# Fitting a nanobody to a winged helix-turn-helix protein

Let's begin with a tyrosine. It sits in a loop of our target, a winged helix-turn-helix domain-containing protein, and it is the only aromatic residue in a site otherwise made largely of leucines and polar side chains. Our binder is a nanobody. Every structure and binding verdict here comes from computation rather than experiment.

Here is the target: MNQNQQILNYMLEGNKITPLEALQKFNCLRLGARIWDLEKEYPALKIKHDLIEVESGKHVAEYSIEDLTLLLRSKTCK

And here is the starting nanobody: QVQLQESGGGLVQPGGSLRLSCAASGSISGYTVMGWYRQAPGKQREQVATIARGGSAQYADSVKGRFTISRDNAKNTVYLQMNSLKPEDTAVYYCNALRLGGNGGLDASWGQGTQVTVSS

Computed backbone of the complex, before any changes:
Amino acid sequence: MNQNQQILNYMLEGNKITPLEALQKFNCLRLGARIWDLEKEYPALKIKHDLIEVESGKHVAEYSIEDLTLLLRSKTCK
Amino acid sequence: QVQLQESGGGLVQPGGSLRLSCAASGSISGYTVMGWYRQAPGKQREQVATIARGGSAQYADSVKGRFTISRDNAKNTVYLQMNSLKPEDTAVYYCNALRLGGNGGLDASWGQGTQVTVSS
């Protein structure tokens, strides 16, 4: 499974993901680029883009799957 | 790939409750996320609730606080407890199971649907 698929599967499991978690879990240095890749590969995938405050007072991205309906329409055909 | 069969729909008064069941023909432990979707006449299908293999659930805002999704892996069944039902909840309710394979393919199964009608 490539990094895009590892990150997609992690979010499908109901998880939210930050750049630090992507680095720790998947050796992913550029989570934002991988999210852009996923949105391009799956145009019907609704990913929520949040900003959260971390300990240092900085804001970092947090991504999660918002809604699967449009993605699943592409899989209703046999 | 599993086959899904919904049950538990019917006619109910506003403010009433129903419990939907989605029985799978095999193990659901291999499916990353399962969910309930609904489609009213003349409207697009919409997500109602999803539940991940680990138990994390997500709800549409319109049903939050009224509906509860649950998953019983031992019985290969997913439930939707629907409380405080409103006429706008009237729809055909569909169960779905989704997994992502090692080759990157998406594998999804839909049930045939169960009618829920909320009418005074």
């Amino acid at each position: 499974m490539n990094q895009n698929q590892q990150i997609l599967n992690y979010m499908l499991e109901g998880n939210k993901i930050t750049p630090l978690e992507a680095l720790q879990k998947f050796n992913c240095l550029r989570l934002g680029a991988r999210i852009w890749d996923l949105e391009k590969e799956y145009p019907a995938l609704k990913i929520k883009h949040d900003l959260i405050e971390v300990e240092s007072g900085k804001h970092v991205a947090e991504y999660s799957i918002e809604d699967l309906t449009l993605l699943l329409r592409s899989k209703t055909c046999k | 790939q599993v086959q899904l069969q919904e049950s538990g729909g019917g006619l109910v008064q506003p403010g009433g409750s129903l419990r939907l069941s989605c029985a799978a023909s095999g193990s659901i432990s291999g499916y990353t996320v399962m969910g309930w979707y609904r489609q009213a006449p003349g409207k697009q299908r919409e997500q109602v609730a999803t539940i991940a293999r680990g138990g994390s659930a997500q709800y549409a805002d319109s049903v939050k606080g009224r509906f509860t999704i649950s998953r019983d892996n031992a019985k290969n069944t997913v439930y939707l407890q629907m409380n405080s039902l409103k006429p706008e909840d009237t729809a055909v309710y569909y169960c779905n199971a989704l997994r992502l394979g090692g080759n990157g393919g998406l594998d999804a199964s839909w049930g045939q649907g169960t009618q829920v009608t909320v009418s005074s």

We number straight along each chain, without an antibody numbering scheme. The tyrosine is target Y42, and the nanobody's L106 rests against it and L71. Nearby, binder V33 and L98 meet the target's helical leucines L68 and L72, while binder R53 forms a salt bridge with target E13.

Every swap is made in the nanobody. We compare each variant with the reference, the best design so far.

## 1. L106M

L106M is predicted to reduce affinity sharply. The CDR3 leucine lies against target Y42 and L71, and with methionine no reliable complex emerges. Both side chains are hydrophobic, so perhaps this spot prefers leucine's branched shape to a flexible chain. We keep the starting design.

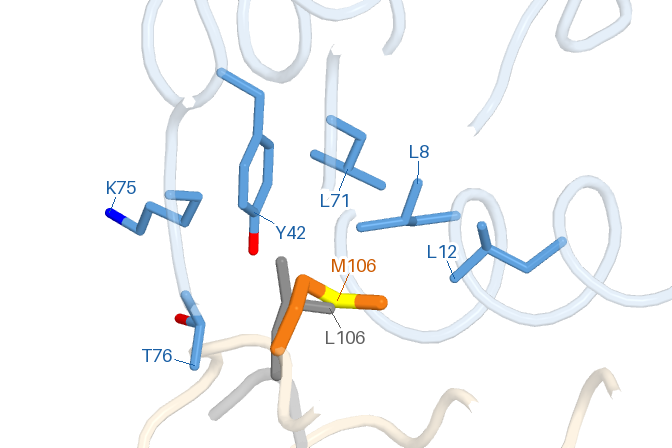
L106M beside target Y42 and L71, with the old side chain gray, the new one orange and target residues blue. Each close-up shows one of several predicted models, with close polar atoms joined by dashes; the text follows the consensus of the predictions, so the two can differ.

## 2. V33M

V33M is classed as affinity-reducing in the model. This CDR1 position trades valine's contact with target L68 for a methionine contact with L12. Binder L100 meanwhile loses target L8 and L12, and new contacts at C77 and K78 do not make up for it. The longer side chain may unsettle the neighboring packing.

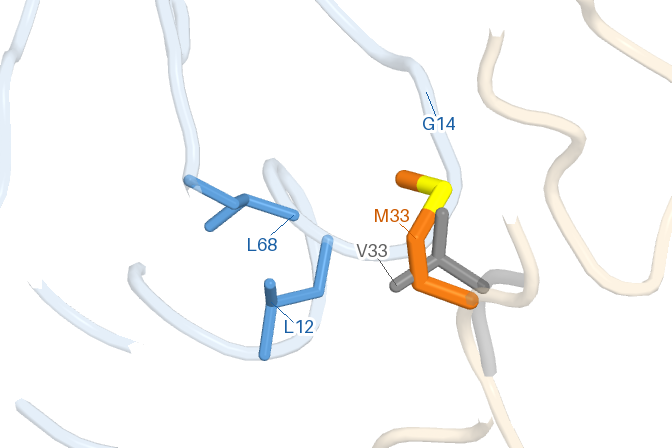
V33M with target L12, G14 and L68.

## 3. T32W/L106Q/A108D

Predicted binding under T32W/L106Q/A108D is severely impaired, with no dependable binding arrangement. Tryptophan adds bulk where CDR1 meets target L12 and E13, glutamine brings polarity to Y42 and L71, and aspartate puts a charge near L72. Any of these could hurt, and we cannot separate them.

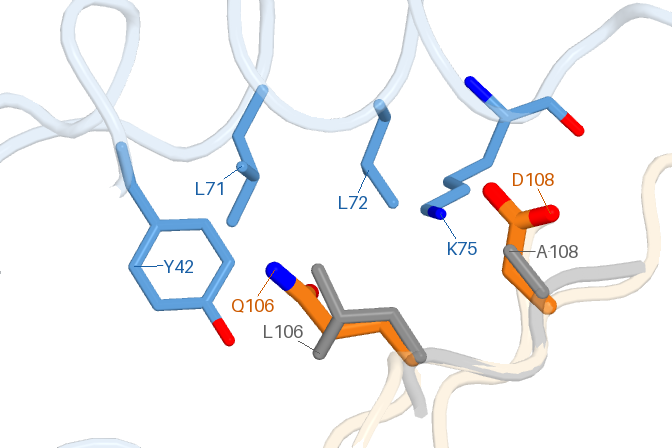
L106Q and A108D laid onto the earlier design's pose, near target Y42, L71 and L72.

## 4. T32A

With T32A, computed binding deteriorates greatly. Threonine sits against target L12 and E13, and the alanine variant cannot be placed with confidence. Losing a methyl and a hydroxyl plausibly leaves too little side chain for this partly greasy, partly polar stretch of helix.

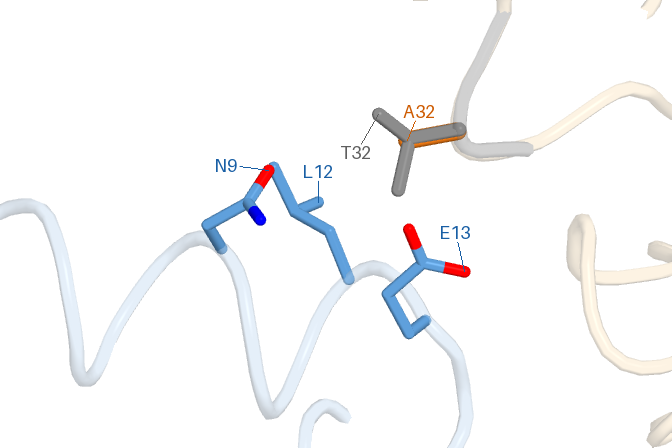
T32A laid onto the earlier design's pose, beside target N9, L12 and E13.

## 5. L98M

Once we make L98M, binding is expected to fall steeply. This CDR3 leucine touches target L68 and L72, and methionine yields no trustworthy complex. Hydrophobicity alone seems insufficient here, so shape probably matters too.

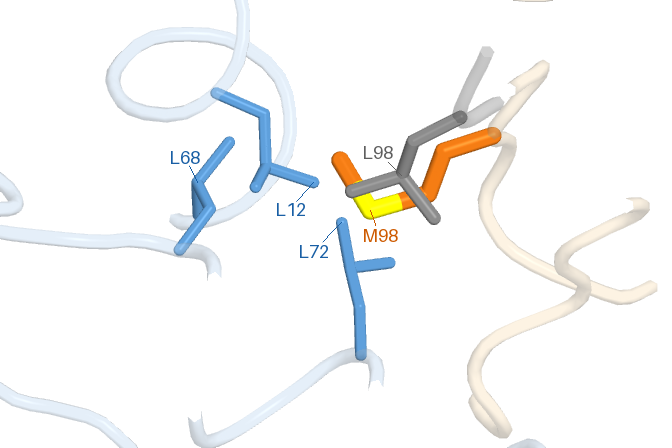
L98M with target L12, L68 and L72.

## 6. V33W/N103Y/L106P

The V33W/N103Y/L106P variant should bind far less tightly, according to the model, which finds no convincing fit. Large rings replace the valine at target L68 and an asparagine that grazes Q5. Proline constrains the CDR3 backbone and removes the leucine at Y42 and L71. We cannot single out a cause, and the starting design remains our reference.

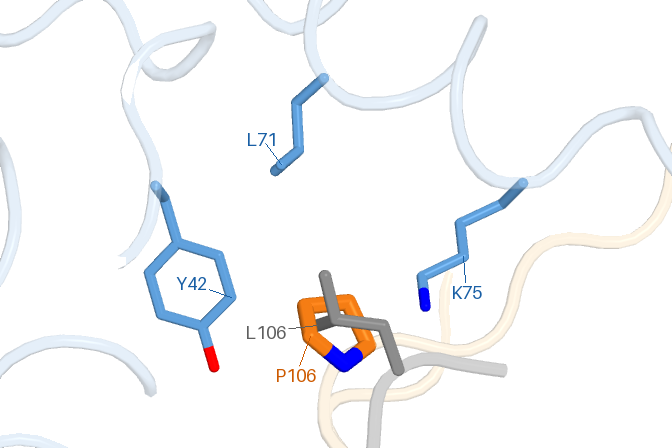
L106P laid onto the earlier design's pose, near target Y42, L71 and K75.

## 7. S56T

S56T is predicted to enhance affinity. Threonine adds a methyl in CDR2, yet like serine it only brushes target E13 and G14, and binder L100 loses its contact with L12. The contacts do not explain the gain. We carry T56 forward in the new reference.

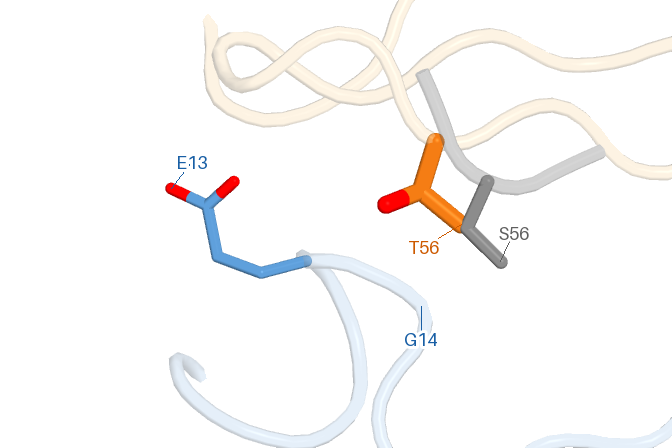
S56T beside target E13 and G14.

## 8. L98I

The computed verdict on L98I is strongly affinity-reducing. Isoleucine keeps target L72 but lets go of L68. Elsewhere, binder N96 loses L72 and binder L106 loses Y42. Isoleucine has the same atoms as leucine but branches closer to the backbone, which may spoil the fit and shift the rest of CDR3.

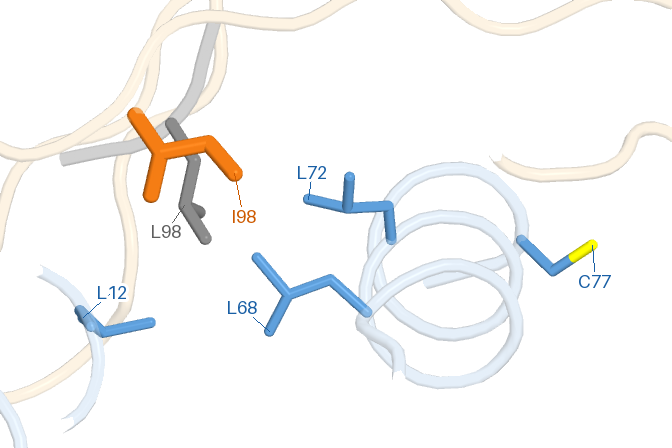
L98I among target L12, L68, L72 and C77.

## 9. G104N

Under G104N, modelled binding is roughly preserved. The CDR3 backbone keeps its hydrogen bond to target Y42, and the new side chain touches Q5 and hydrogen-bonds to it. Why no gain? An exposed polar contact may do little more than replace bonds to water. The reference keeps glycine.

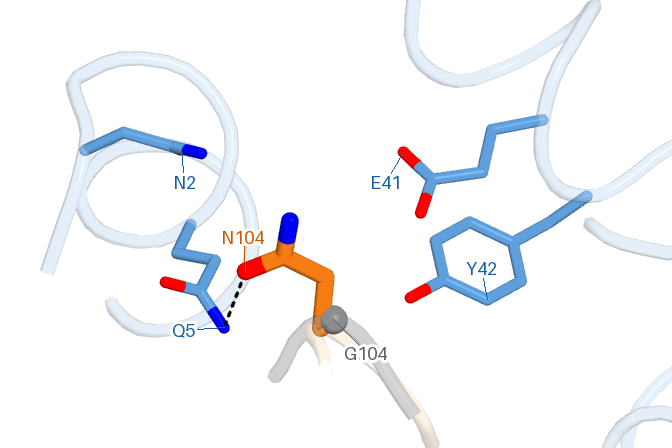
G104N near target Q5 and Y42.

## 10. L98V

With L98V, predicted binding falls far below the reference. As with isoleucine, the side chain holds target L72 and loses L68, while binder N96 comes off L72 and L106 comes off Y42. The repetition suggests that branching next to the backbone suits this position poorly.

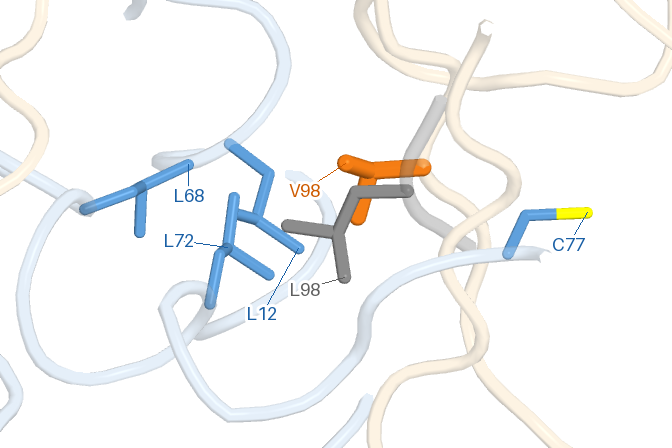
L98V among target L12, L68, L72 and C77.

## 11. Q58K

Once Q58K is in place, binding is expected to increase. The CDR2 glutamine only skims target G14 and I65. Lysine settles against G14, hydrogen-bonds to the I65 backbone and forms a salt bridge with E66. Binder Q47 also gains a bond to the E66 backbone.

A long, positively charged side chain seems well matched to this loop's acidic residue and backbone carbonyls. K58 joins T56 in the reference.

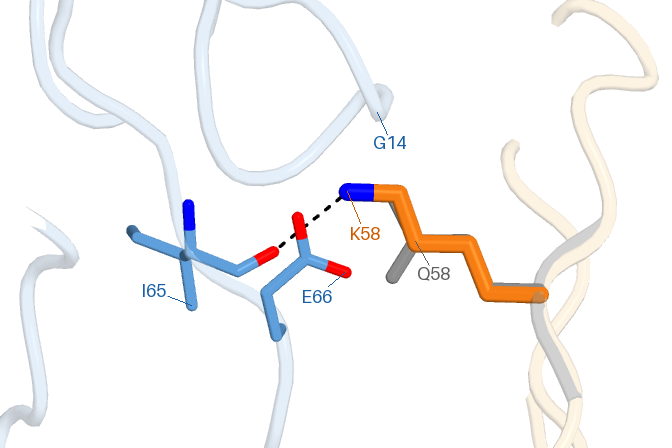
Q58K with target G14, I65 and E66.

## 12. N96T

The N96T variant should bind much more weakly, the computation says. Either side chain touches target L72, so we look further out. Binder Q47 loses its backbone bond to T69, and binder L106 loses both C77 and its backbone pairing with K78. Contacts appear at target L12, T69 and R73, suggesting a shift that costs more than it returns.

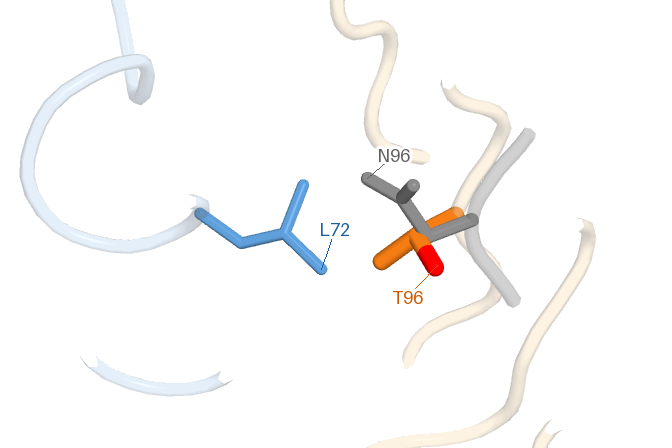
N96T against target L72.

## 13. V33G

V33G is predicted to cut affinity heavily. Glycine removes the side chain that meets target L68 and loosens the backbone, and no credible complex results. Since methionine also falls short here, a compact hydrophobic group looks like the better fit.

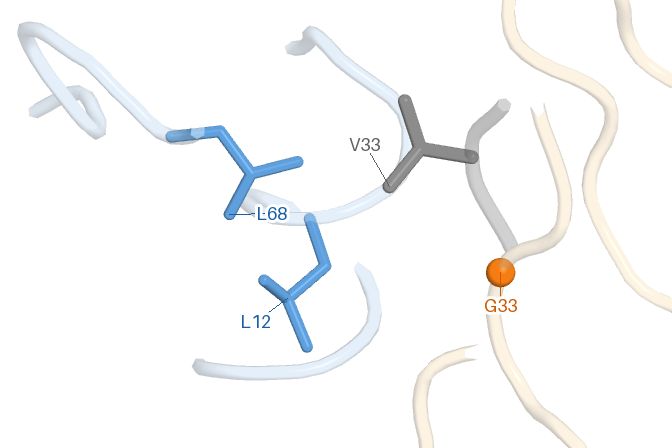
V33G near target L12 and L68.

## 14. T32N/L98F/D107W

T32N/L98F/D107W is classed as affinity-enhancing by the model. In the current reference, L98 touches target L12 and L72. Phenylalanine keeps both and reaches L68, L71 and C77 as well, its broad ring apparently covering the hydrophobic patch as the other side chains tried here do not.

Like threonine, N32 touches target L12 and hydrogen-bonds to N9, but it turns the E13 contact into a hydrogen bond. In CDR3, W107 lies against target K78, which aspartate hardly reaches. Binder R53 also gains packing against E13, and L100 regains L12.

The swaps arrive together, so none gets individual credit. All three enter the reference.

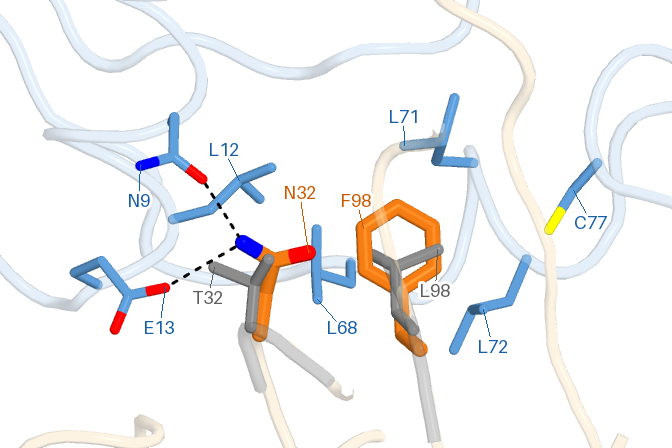
L98F and T32N with target N9, L12, E13, L68, L71, L72 and C77.

## 15. A108E

Modelled binding under A108E is badly impaired. This CDR3 alanine sits just at the edge of target L72, C77 and K78, whereas glutamate presses on L72. Binder G102 gains a bond to Q5, but N32 loses L12, N96 loses L72 and F98 loses L68. A larger, charged group beside the leucine patch probably disturbs its packing.

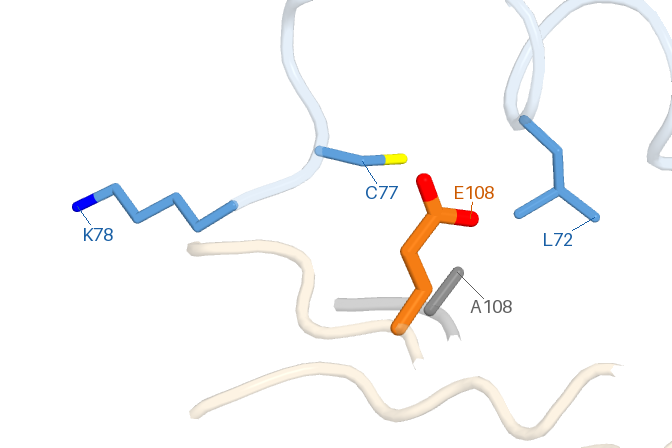
A108E near target L72, C77 and K78.

## 16. N103K

With N103K, computed binding weakens. The CDR3 asparagine grazes target Q5, and lysine instead grazes E41 without forming a salt bridge. Despite new contacts at R73, E13 and Y42, binder N32 loses its bond to E13, and Q47 loses its bonds to the E66 and L68 backbone. Those distant losses may account for the result.

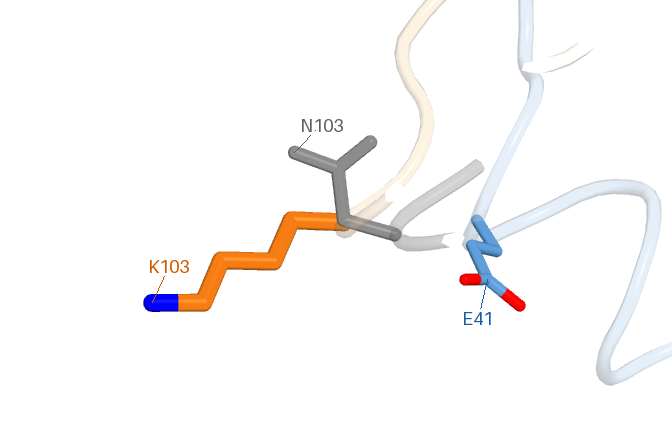
N103K near target E41, with the old binder laid onto the new pose.

## 17. W107P

Once we introduce W107P, binding is expected to drop drastically. The ring that rests on target K78 is gone, and the model offers no reliable placement. Proline may also distort the neighboring binder L106, whose backbone pairs with K78, so we cannot read this purely as the value of tryptophan.

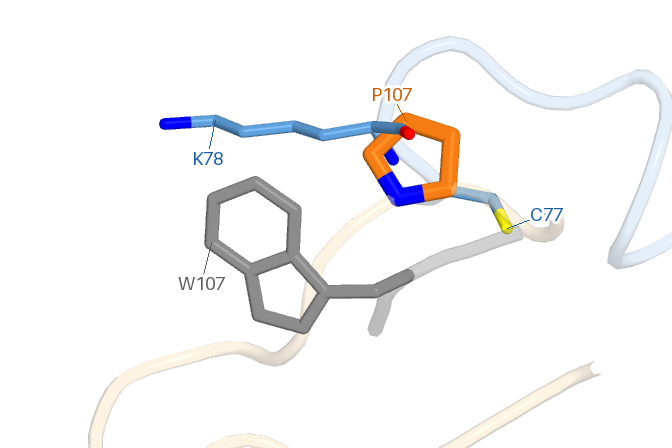
W107P laid onto the earlier design's pose, beside target C77 and K78.

## 18. T56S

The T56S variant should bind about as well as the reference, by prediction. Threonine now rests on target G14, while serine only skims E13 and G14, and binder K58 loses its bond to the I65 backbone. The earlier advantage of threonine thus seems modest or dependent on the surrounding sequence. We keep T56.

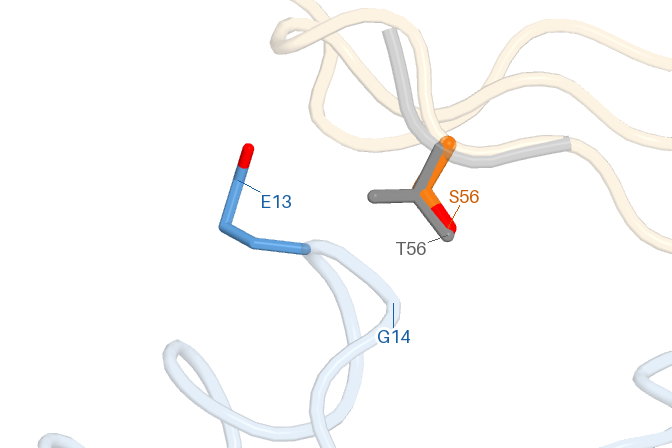
T56S beside target E13 and G14.

## 19. N32R/V33W/N96F

N32R/V33W/N96F is predicted to reduce affinity drastically, leaving no well-defined complex. Arginine replaces the asparagine bonded to target N9 and E13, and aromatic rings replace smaller residues at L68 and L72. Crowding is plausible, though we cannot assign it to one swap. The reference stands.

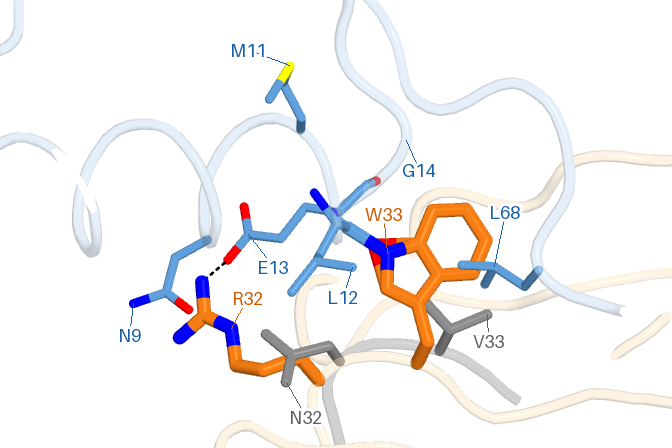
V33W and N32R near target N9, L12, E13 and L68.

## What this target wants

Our best design comes from variant 14 and carries T32N/S56T/Q58K/L98F/D107W. Its modelled interface is confident, and it is predicted to bind far better than the start.

Here is its sequence: QVQLQESGGGLVQPGGSLRLSCAASGSISGYNVMGWYRQAPGKQREQVATIARGGTAKYADSVKGRFTISRDNAKNTVYLQMNSLKPEDTAVYYCNAFRLGGNGGLWASWGQGTQVTVSS

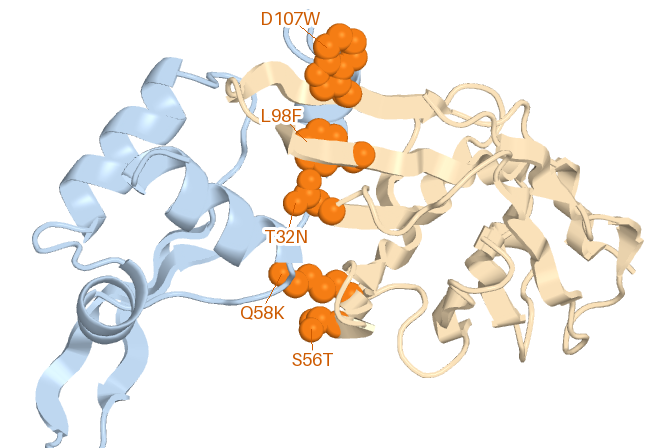
The final complex, with the target pale blue, the binder pale orange and side chains that differ from the start as orange spheres.

The predictions favor close hydrophobic coverage of the target's leucines. In the best design, binder F98 spans target L12, L68, L71, L72 and C77. Around it, a compact V33 meets L68, L100 meets L8 and L12, and L106 meets Y42 and L71. N96 and the framework's Y37 and W110 lie against L72, while the W107 ring rests on K78.

At the rim, they favor polar side chains that reach a partner: binder N32 for target N9 and E13, R53 for E13, and K58 for the I65–E66 loop, although its salt bridge is absent from the final model. Binder Q47, G104 and L106 supply hydrogen bonds involving the backbone. Position 56 accepts serine or threonine, and 104 tolerates asparagine.

The predictions argue against methionine at binder positions 33, 98 and 106, isoleucine or valine at 98, and threonine at 96. They also disfavor trimming 32 or 33 to alanine or glycine, respectively, and placing lysine at 103, proline at 107 or glutamate at 108. Across these variants, an added contact often fails to help when established ones are lost elsewhere.